# Designing a minibinder against Acel_0288

The target was the UPF0336 protein Acel_0288 from Acidothermus, or possibly one domain of it. Its site combined the exposed edge of a β-strand with a neighboring, largely hydrophobic patch of helices.

Target sequence: MPAADLVGRSFAPDFPYEVSRSKIREFAAAIGDRHPAYHDVAAAQSLGHPDLVAPPTFAIVATLPASEQLVRDLGLDFASVVHGDQRFTLNRPIYAGDVLHVTVTVERARAVAGNTILTTRSDITDAARQPVGAAYTTLVIRESA

Starting 64-residue binder: MKRRPVTMTGKTKDGKAILRLEIEYFDGEPLTEEEIKNIMRSVLYVFYGVPPEEEIEVTVEDEQ

Predicted structure:
């Protein structure tokens, strides 16, 4: 199948991602980031946030599963994925209580030496349909023999 | 006024996880060295499972 036929293919999960305090704390702890606004609601509120604020790259928690499903829907083996470049364009912070709608789309696709190289764009909107951010991921995926 | 994206490369000491990351941030304040390292750790964690105690090297690309 020509790689160009993959461009424009998309996936959106059936349910939005509901951002919890517990997941924000887990994410921050897993990266060793002890910034109080990621862990303590009162600390986050003293800085002007409505609730816990997520670390800036937290969006990847919501977008990666959608990307994985898109890759599987394309008939490609996500277990063979090598992650290349990652880019974020963030419009606002993510907070506990946010409800995130994700759509991932193949923006570019190339076939090179038995690999498929995809660039995906994940658009993230909130419950009010306002943009939260976008994530761009380059994936190198070995095609099945 | 216009923010420039920050581009960084992060890798584990053993070289098994290497990632180039660009982030365009919504607020205009400069990122500190600690913030840059934590940003890279978060993506290395999600993509490769790199734990916080593992040494990583982060290089910021020249964004003159």
């Amino acid at each position: 199948m020509p790689a160009a036929d993959l461009v424009g293919r998309s996936f959106a999960p059936d349910f939005p991602y509901e951002v919890s305090r517990s997941k924000i704390r887990e994410f921050a702890a897993a990266i060793g980031d002890r910034h109080p606004a990621y862990h303590d609601v009162a600390a986050a509120q003293s800085l002007g946030h409505p609730d816990l604020v997520a670390p800036p790259t937290f969006a990847i928690v919501a977008t990666l599963p959608a990307s994985e499903q898109l890759v599987r829907d394309l008939g490609l083996d996500f277990a063979s994925v090598v992650h290349g470049d990652q880019r974020f364009t963030l419009n606002r912070p993510i907070y506990a209580g946010d409800v995130l709608h994700v759509t991932v789309t193949v923006e570019r696709a190339r076939a090179v030496a038995g690999n498929t190289i995809l660039t995906t764009r994940s658009d993230i909107t909130d419950a009010a349909r306002q943009p939260v951010g976008a994530a761009y991921t380059t994936l190198v995926i070995r095609e099945s023999a | 006024m216009k923010r420039r994206p920050v581009t960084m490369t992060g890798k584990t000491k053993d070289g098994k996880a290497i990632l180039r990351l660009e982030i365009e941030y919504f607020d205009g304040e400069p990122l500190t060295e600690e913030e840059i390292k934590n940003i890279m750790r978060s993506v290395l964690y999600v993509f490769y499972g790199v734990p916080p105690e593992e040494e990583i090297e982060v290089t910021v690309e020249d964004e003159q």

All structures and binding effects described here were computed, and none was measured in a lab.

The binder's second strand ran alongside target residues 83–90, while its first helix lay against the target's F27, I31, P56, T57 and I60. A script chose the changes, and each variant was compared with the parent, meaning the best design so far. Residues belong to the binder unless identified as the target's.

## 1. E24D

E24, on the second strand, made backbone hydrogen bonds to the target's F88 and L90. Shortening it to aspartate was predicted to be harmless, and the parent stayed. D24 kept those bonds and touched target T89, although I23 and F26 lost their contacts with target L90. Pairing through the backbone probably made side-chain length unimportant here.

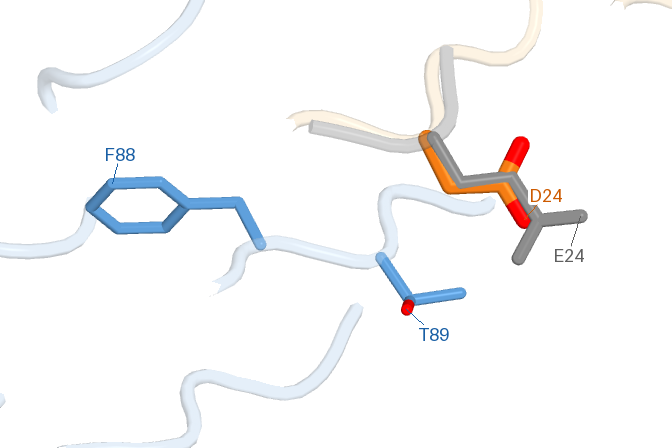
E24D beside target F88 and T89, with the old side chain in gray, the new one in orange and target residues in blue. Only one of the repeated predictions is pictured each time, with dashes for its possible hydrogen bonds; the text goes by what most predictions agree on, which may be fewer bonds.

## 2. R20Y/E22S

On the same strand, R20 formed a salt bridge with target D85 and a backbone bond with Q86. E22 paired with the target's Q86 and F88 and rested against its R87. The variant ranked level with the parent and was set aside. Only the salt bridge disappeared, suggesting that strand pairing mattered more than these charges.

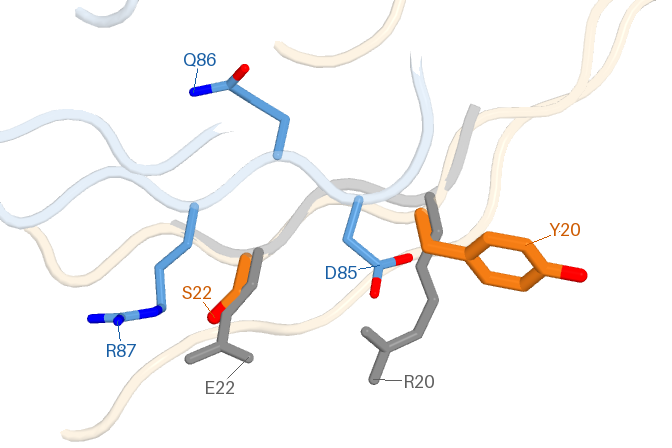
R20Y/E22S with target D85, Q86 and R87.

## 3. V43M

V43 pointed from the helix toward the target's T57, Q86 and F88. With methionine there, the binder was predicted to bind more tightly, and this became the parent. M43 kept those contacts and also reached target I60. Its longer, flexible, nonpolar side chain likely filled space that valine had left between the target's helix and strand.

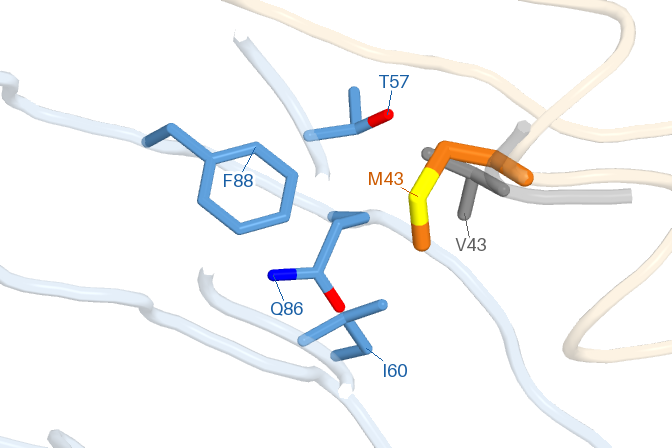
V43M among target T57, I60, Q86 and F88.

## 4. F47Y/P52K

F47, in the helix, lay against the target's I60, H83 and Q86, and P52, in the following loop, touched its A30 and I31. Predicted affinity was higher, so both changes were carried forward.

Y47 preserved the ring's contacts and added a hydrogen bond to target Q86, presumably through its hydroxyl. K52 retained proline's contacts and bonded to the backbone of target A29. Either could have helped, since each added a polar interaction without sacrificing packing.

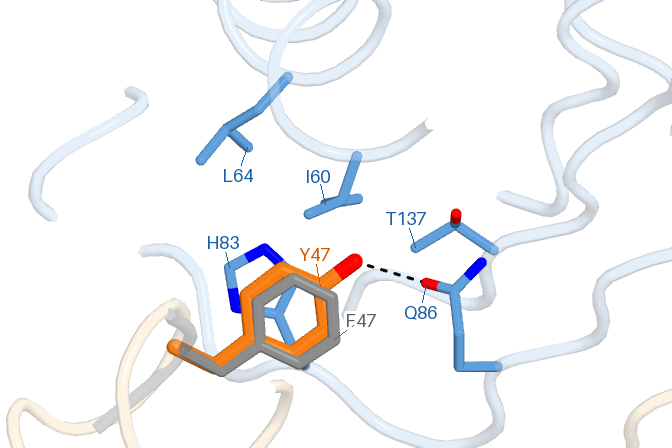
F47Y with target I60, L64, H83, Q86 and T137.

## 5. E24Q/F26I

E24 paired with the target strand and touched its T89. F26, in the loop just beyond, made a backbone bond to target L90 and covered its N91, R92 and P93. The ranking hardly moved, and the parent was retained. Q24 behaved like glutamate, while I26 lost the backbone bond and touched only target L90 and N91. A branched hydrophobe apparently could substitute for the ring.

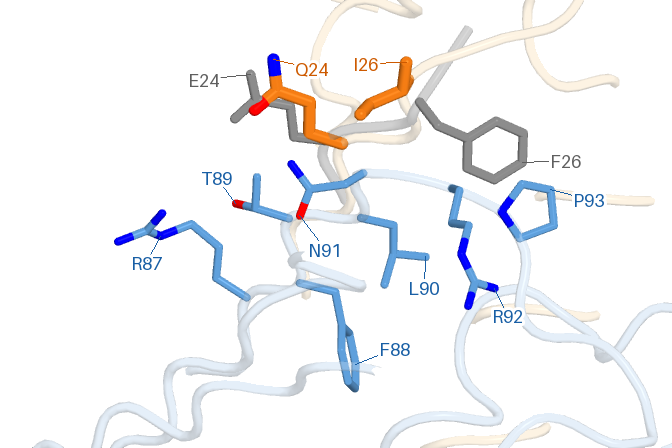
E24Q/F26I along target R87 through P93.

## 6. I39L/M43R

In the helix, I39 touched target P56, and M43 sat among the target's T57, I60, Q86 and F88. This pair was predicted to be very harmful and was dropped. No reliable bound arrangement emerged, so there were no contacts to interpret. Burying arginine's charge in a mostly nonpolar pocket was a plausible cause, though leucine's effect was not separated out.

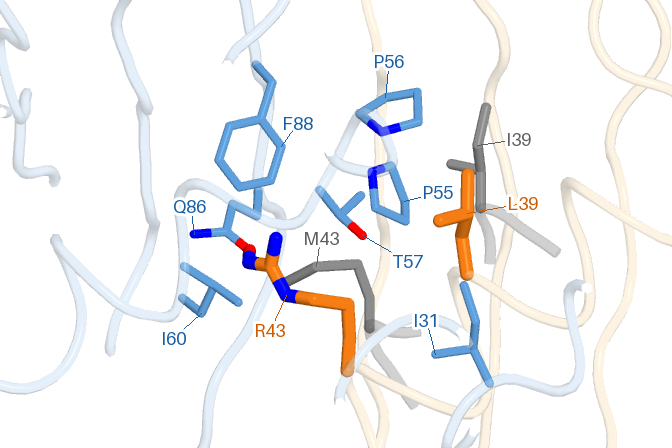
I39L/M43R with target residues including P56, T57, I60 and F88.

## 7. E22D/F26L

E22 paired with the target's Q86 and F88 beside R87, while F26 bonded to its L90 and covered N91 through P93. The variant ranked lower and was discarded. D22 kept glutamate's contacts, but L26 only grazed target L90 and N91. Looser packing there may have hurt, as may aspartate's poor strand propensity. Losing the ring was not a sufficient explanation, because isoleucine had been tolerated.

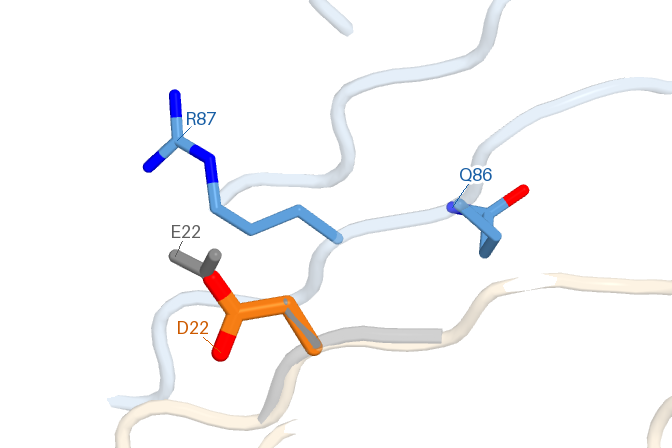
E22D next to target Q86 and R87.

## 8. E24Q

This time E24, with its backbone bonds to target F88 and L90 and its contact with T89, was changed alone. Predicted affinity was essentially unchanged, and the parent stayed. Q24 made the same contacts, so the negative charge seemed unnecessary.

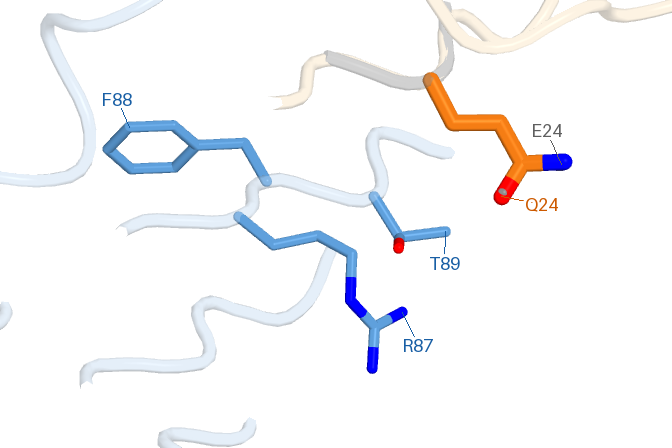
E24Q with target R87, F88 and T89.

## 9. Y45I/K52M

Y45 in the helix and K52 in the loop both touched the target's A30 and I31, and K52 also bonded to its A29 backbone. The pair was predicted to be harmless but was not adopted. I45 touched only target I31, while M52 lost the hydrogen bond and spread across target A30, I31 and G32. Nonpolar contact seemed an adequate substitute at this edge.

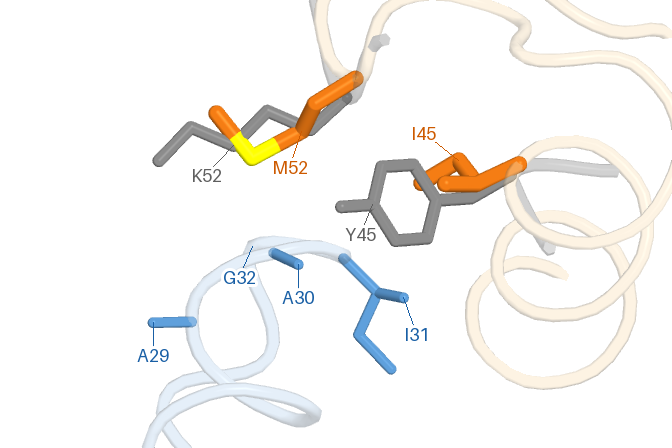
Y45I/K52M against target A29, A30, I31 and G32.

## 10. L19F/F26Q

L19, on the second strand, only brushed the target's H83, G84 and Q86. F26 bonded to target L90 and lay over N91 through P93. The variant was predicted to bind much more weakly and was rejected.

F19 settled against target G84 and Q86, while Y47 lost its packing against target H83 and Q86, and Y48 lost its bond to the H83 backbone. Q26 kept the backbone bond but otherwise touched only target N91. The new ring may have crowded the helix away, and polar glutamine may have replaced F26 poorly, but their effects could not be separated.

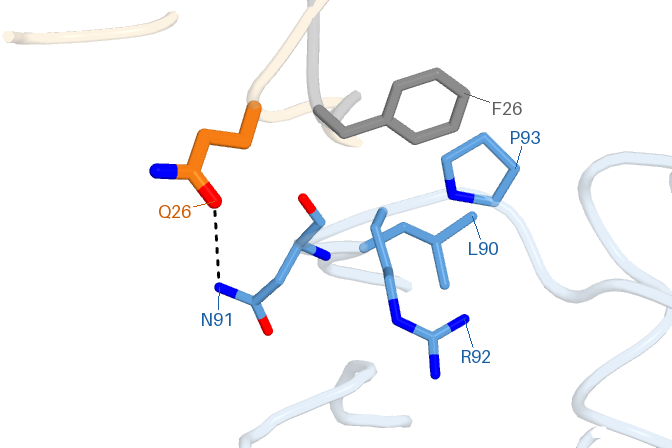
F26Q near target L90, N91, R92 and P93.

## 11. Y25L/I39M

Y25, just past the second strand, touched target L90, and I39 in the helix touched target P56. Together the changes were predicted to be helpful, and the variant became the parent.

L25 contacted the target's P56 as well as L90, and M39 extended to its T57. Elsewhere, L19 packed against target H83 and R20 gained a backbone bond to target G84, while Y45 lost target I31. The two aliphatic side chains probably fitted around the target's proline more snugly, though neither was tested alone.

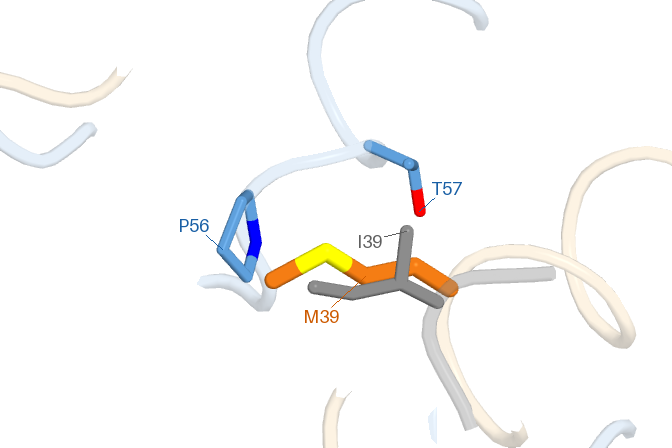
I39M beside target P56 and T57.

## 12. D62S

D62, in the C-terminal tail, had no lasting contact with the target. The serine variant ranked alongside the parent and was not kept. S62 made no steady contact either, which likely explained the indifference.

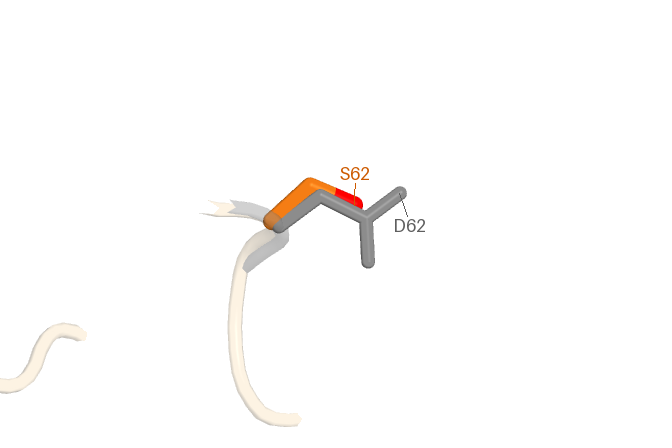
D62S, with no target residue near enough to be drawn.

## 13. I23V/T59E

I23, on the second strand, packed against target F88, whereas T59, on the third, had no steady target contact. Predicted affinity stayed about the same, leaving the parent in place. The shorter V23 scarcely reached target F88, E59 remained out of contact, and R20 lost its salt bridge to target D85. Neither weakened interaction appeared essential.

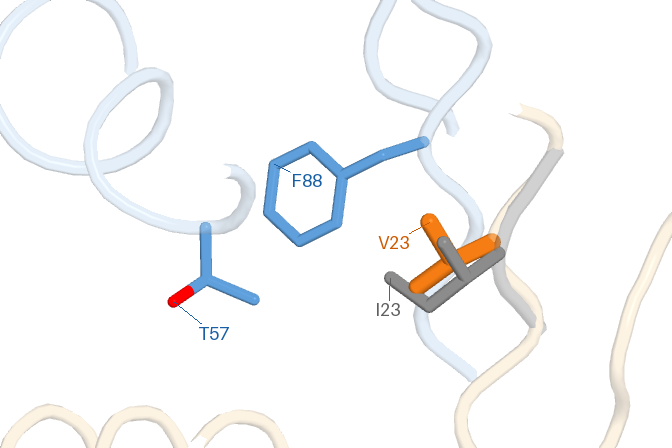
I23V with target T57 and F88.

## 14. I23V/I36V

The change at I23, against target F88, was now paired with one at I36, a helix residue off the interface. This combination was also predicted to be harmless, and the parent stayed. V36 made no steady target contact, V23 only skimmed target F88, and R20's salt bridge again vanished. Trimming these hydrophobes by a carbon apparently cost little.

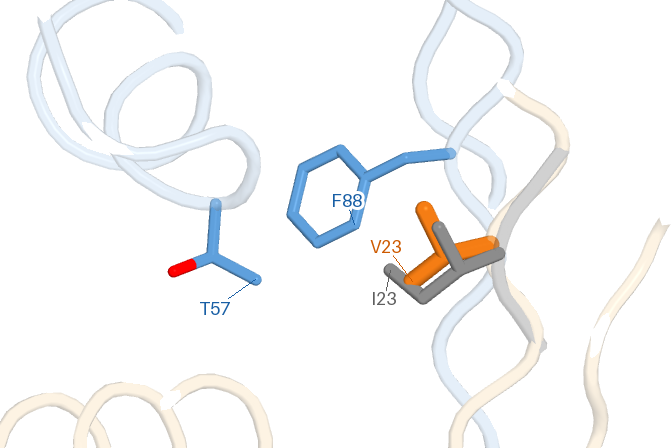
I23V near target T57 and F88.

## 15. E22P

E22 sat in the middle of the paired strand, bonding to the backbone of target Q86 and F88 and touching its R87. With proline, the variant ranked far lower and was dropped. The model found no dependable binding position. Unlike serine and aspartate, which had preserved the pairing, proline lacks a backbone NH and restricts the chain's shape, so it most likely broke the shared sheet.

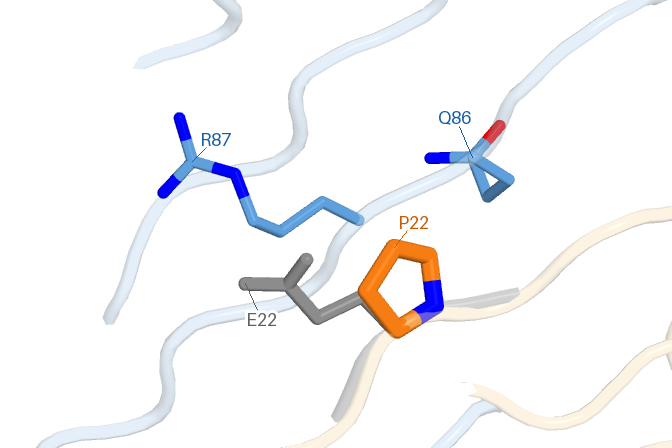
E22P overlaid on the parent's pose, with target Q86 and R87.

## 16. M39Y/S42D

In the helix, M39 touched the target's P56 and T57, while S42 nestled against its F27 and I31 and hydrogen-bonded to T57. Predicted affinity was much lower, and the parent was retained.

Y39 added contact with target I31 and a bond to target D33, but D42 lost serine's hydrogen bond and hardly met target F27 and I31. Despite small gains at L19 and N38, I23 lost target F88 and E24 lost its strand pairing. A bulky ring, a charge facing nonpolar residues, or both may have levered the binder out of position.

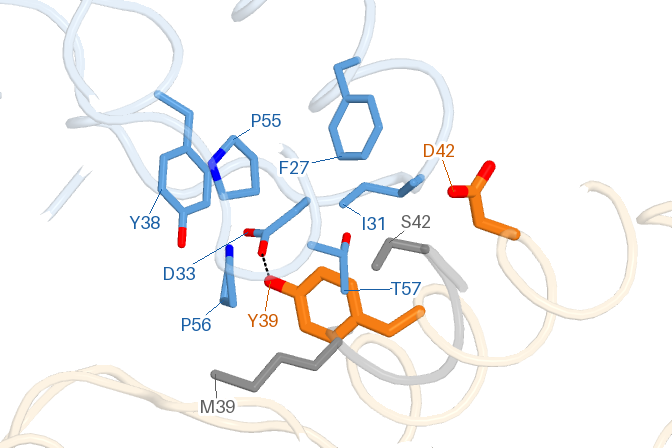
M39Y/S42D with target residues including F27, I31, D33, P56 and T57.

## 17. N38H

N38, in the helix, touched and hydrogen-bonded to target D33. Histidine made no appreciable difference to the ranking and was not adopted. H38 reproduced both interactions, probably because it too can donate a hydrogen bond to a carboxylate.

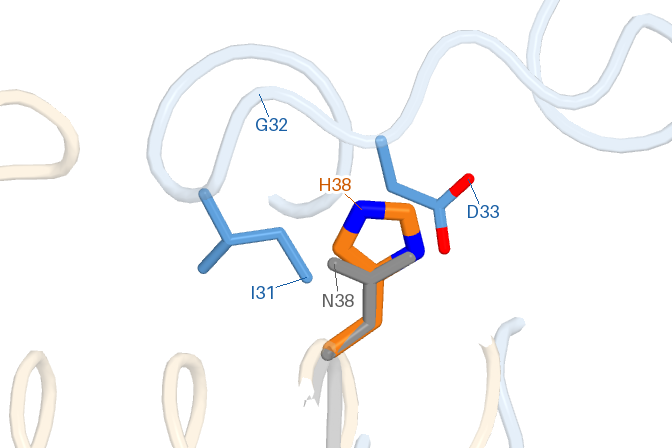
N38H beside target I31, G32 and D33.

## 18. E24M

E24 still paired with target F88 and L90 and touched its T89. The methionine variant was predicted to bind about as tightly, so the parent stayed. M24 kept all of these contacts. As with aspartate and glutamine, the backbone seemed to do the work.

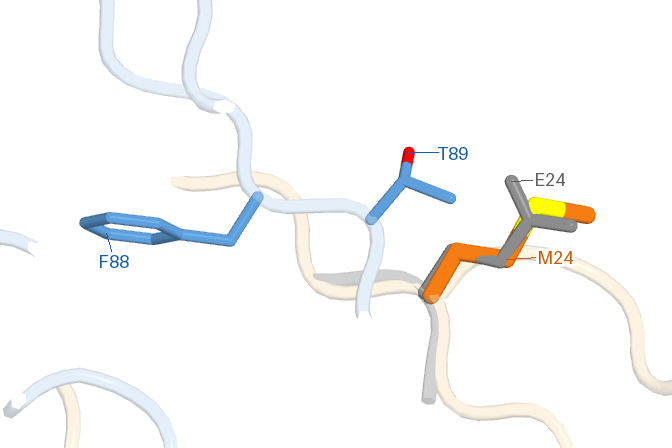
E24M with target F88 and T89.

## 19. R20L/Y47E

R20 made backbone bonds to the target's G84 and Q86 and a salt bridge to its D85. Y47 packed against target I60, H83 and Q86 and hydrogen-bonded to Q86. The changes were predicted to be harmful and were discarded.

L20 lost the salt bridge and the bond to target G84, E47 touched only target H83, and L19 lost target H83 and Q86. Since the salt bridge had seemed dispensable earlier, replacing the packed ring with a charge was the likelier cause, though it was not isolated.

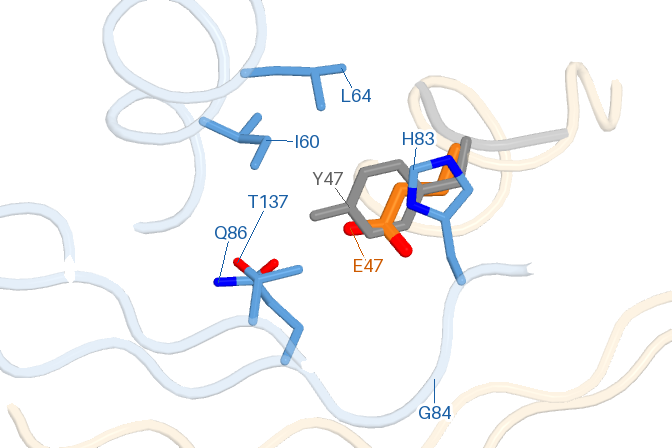
Y47E among target residues including I60, L64, H83 and Q86.

## The best design and what this target wants

The best design was variant 11, carrying Y25L/I39M/V43M/F47Y/P52K. It ranked far higher than the start, and its interface was predicted with confidence.

Final sequence: MKRRPVTMTGKTKDGKAILRLEIELFDGEPLTEEEIKNMMRSMLYVYYGVPKEEEIEVTVEDEQ

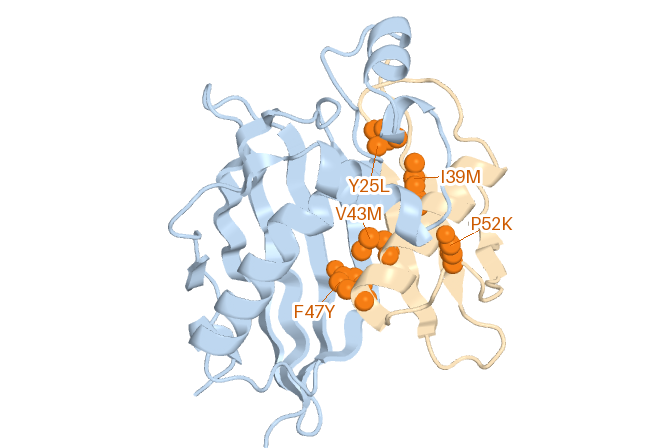
The final complex, with the target in pale blue, the binder in pale orange and side chains that differ from the start as orange spheres.

The predictions favored an unbroken strand at binder positions 20–24, paired with the target's backbone from G84 to L90. Side chains at 20, 22 and 24 had considerable freedom, while L21 and I23 supplied nonpolar contact with target F88.

They also favored close hydrophobic packing beside that strand. Methionine at 43, reaching target I60, was the only gain traced to a single change. Leucine at 25 with methionine at 39 suited the area around target P56, and tyrosine at 47 with lysine at 52 added hydrogen bonds while preserving packing. The best design also kept a small polar residue at 42, a hydrogen-bond donor at 38 and phenylalanine at 26, where isoleucine was tolerated.

The clearest thing to avoid was proline within the paired strand. On the evidence of paired changes only, the predictions also disfavored charges at 42, 43 and 47, bulky rings at 19 and 39, and leucine or glutamine at 26.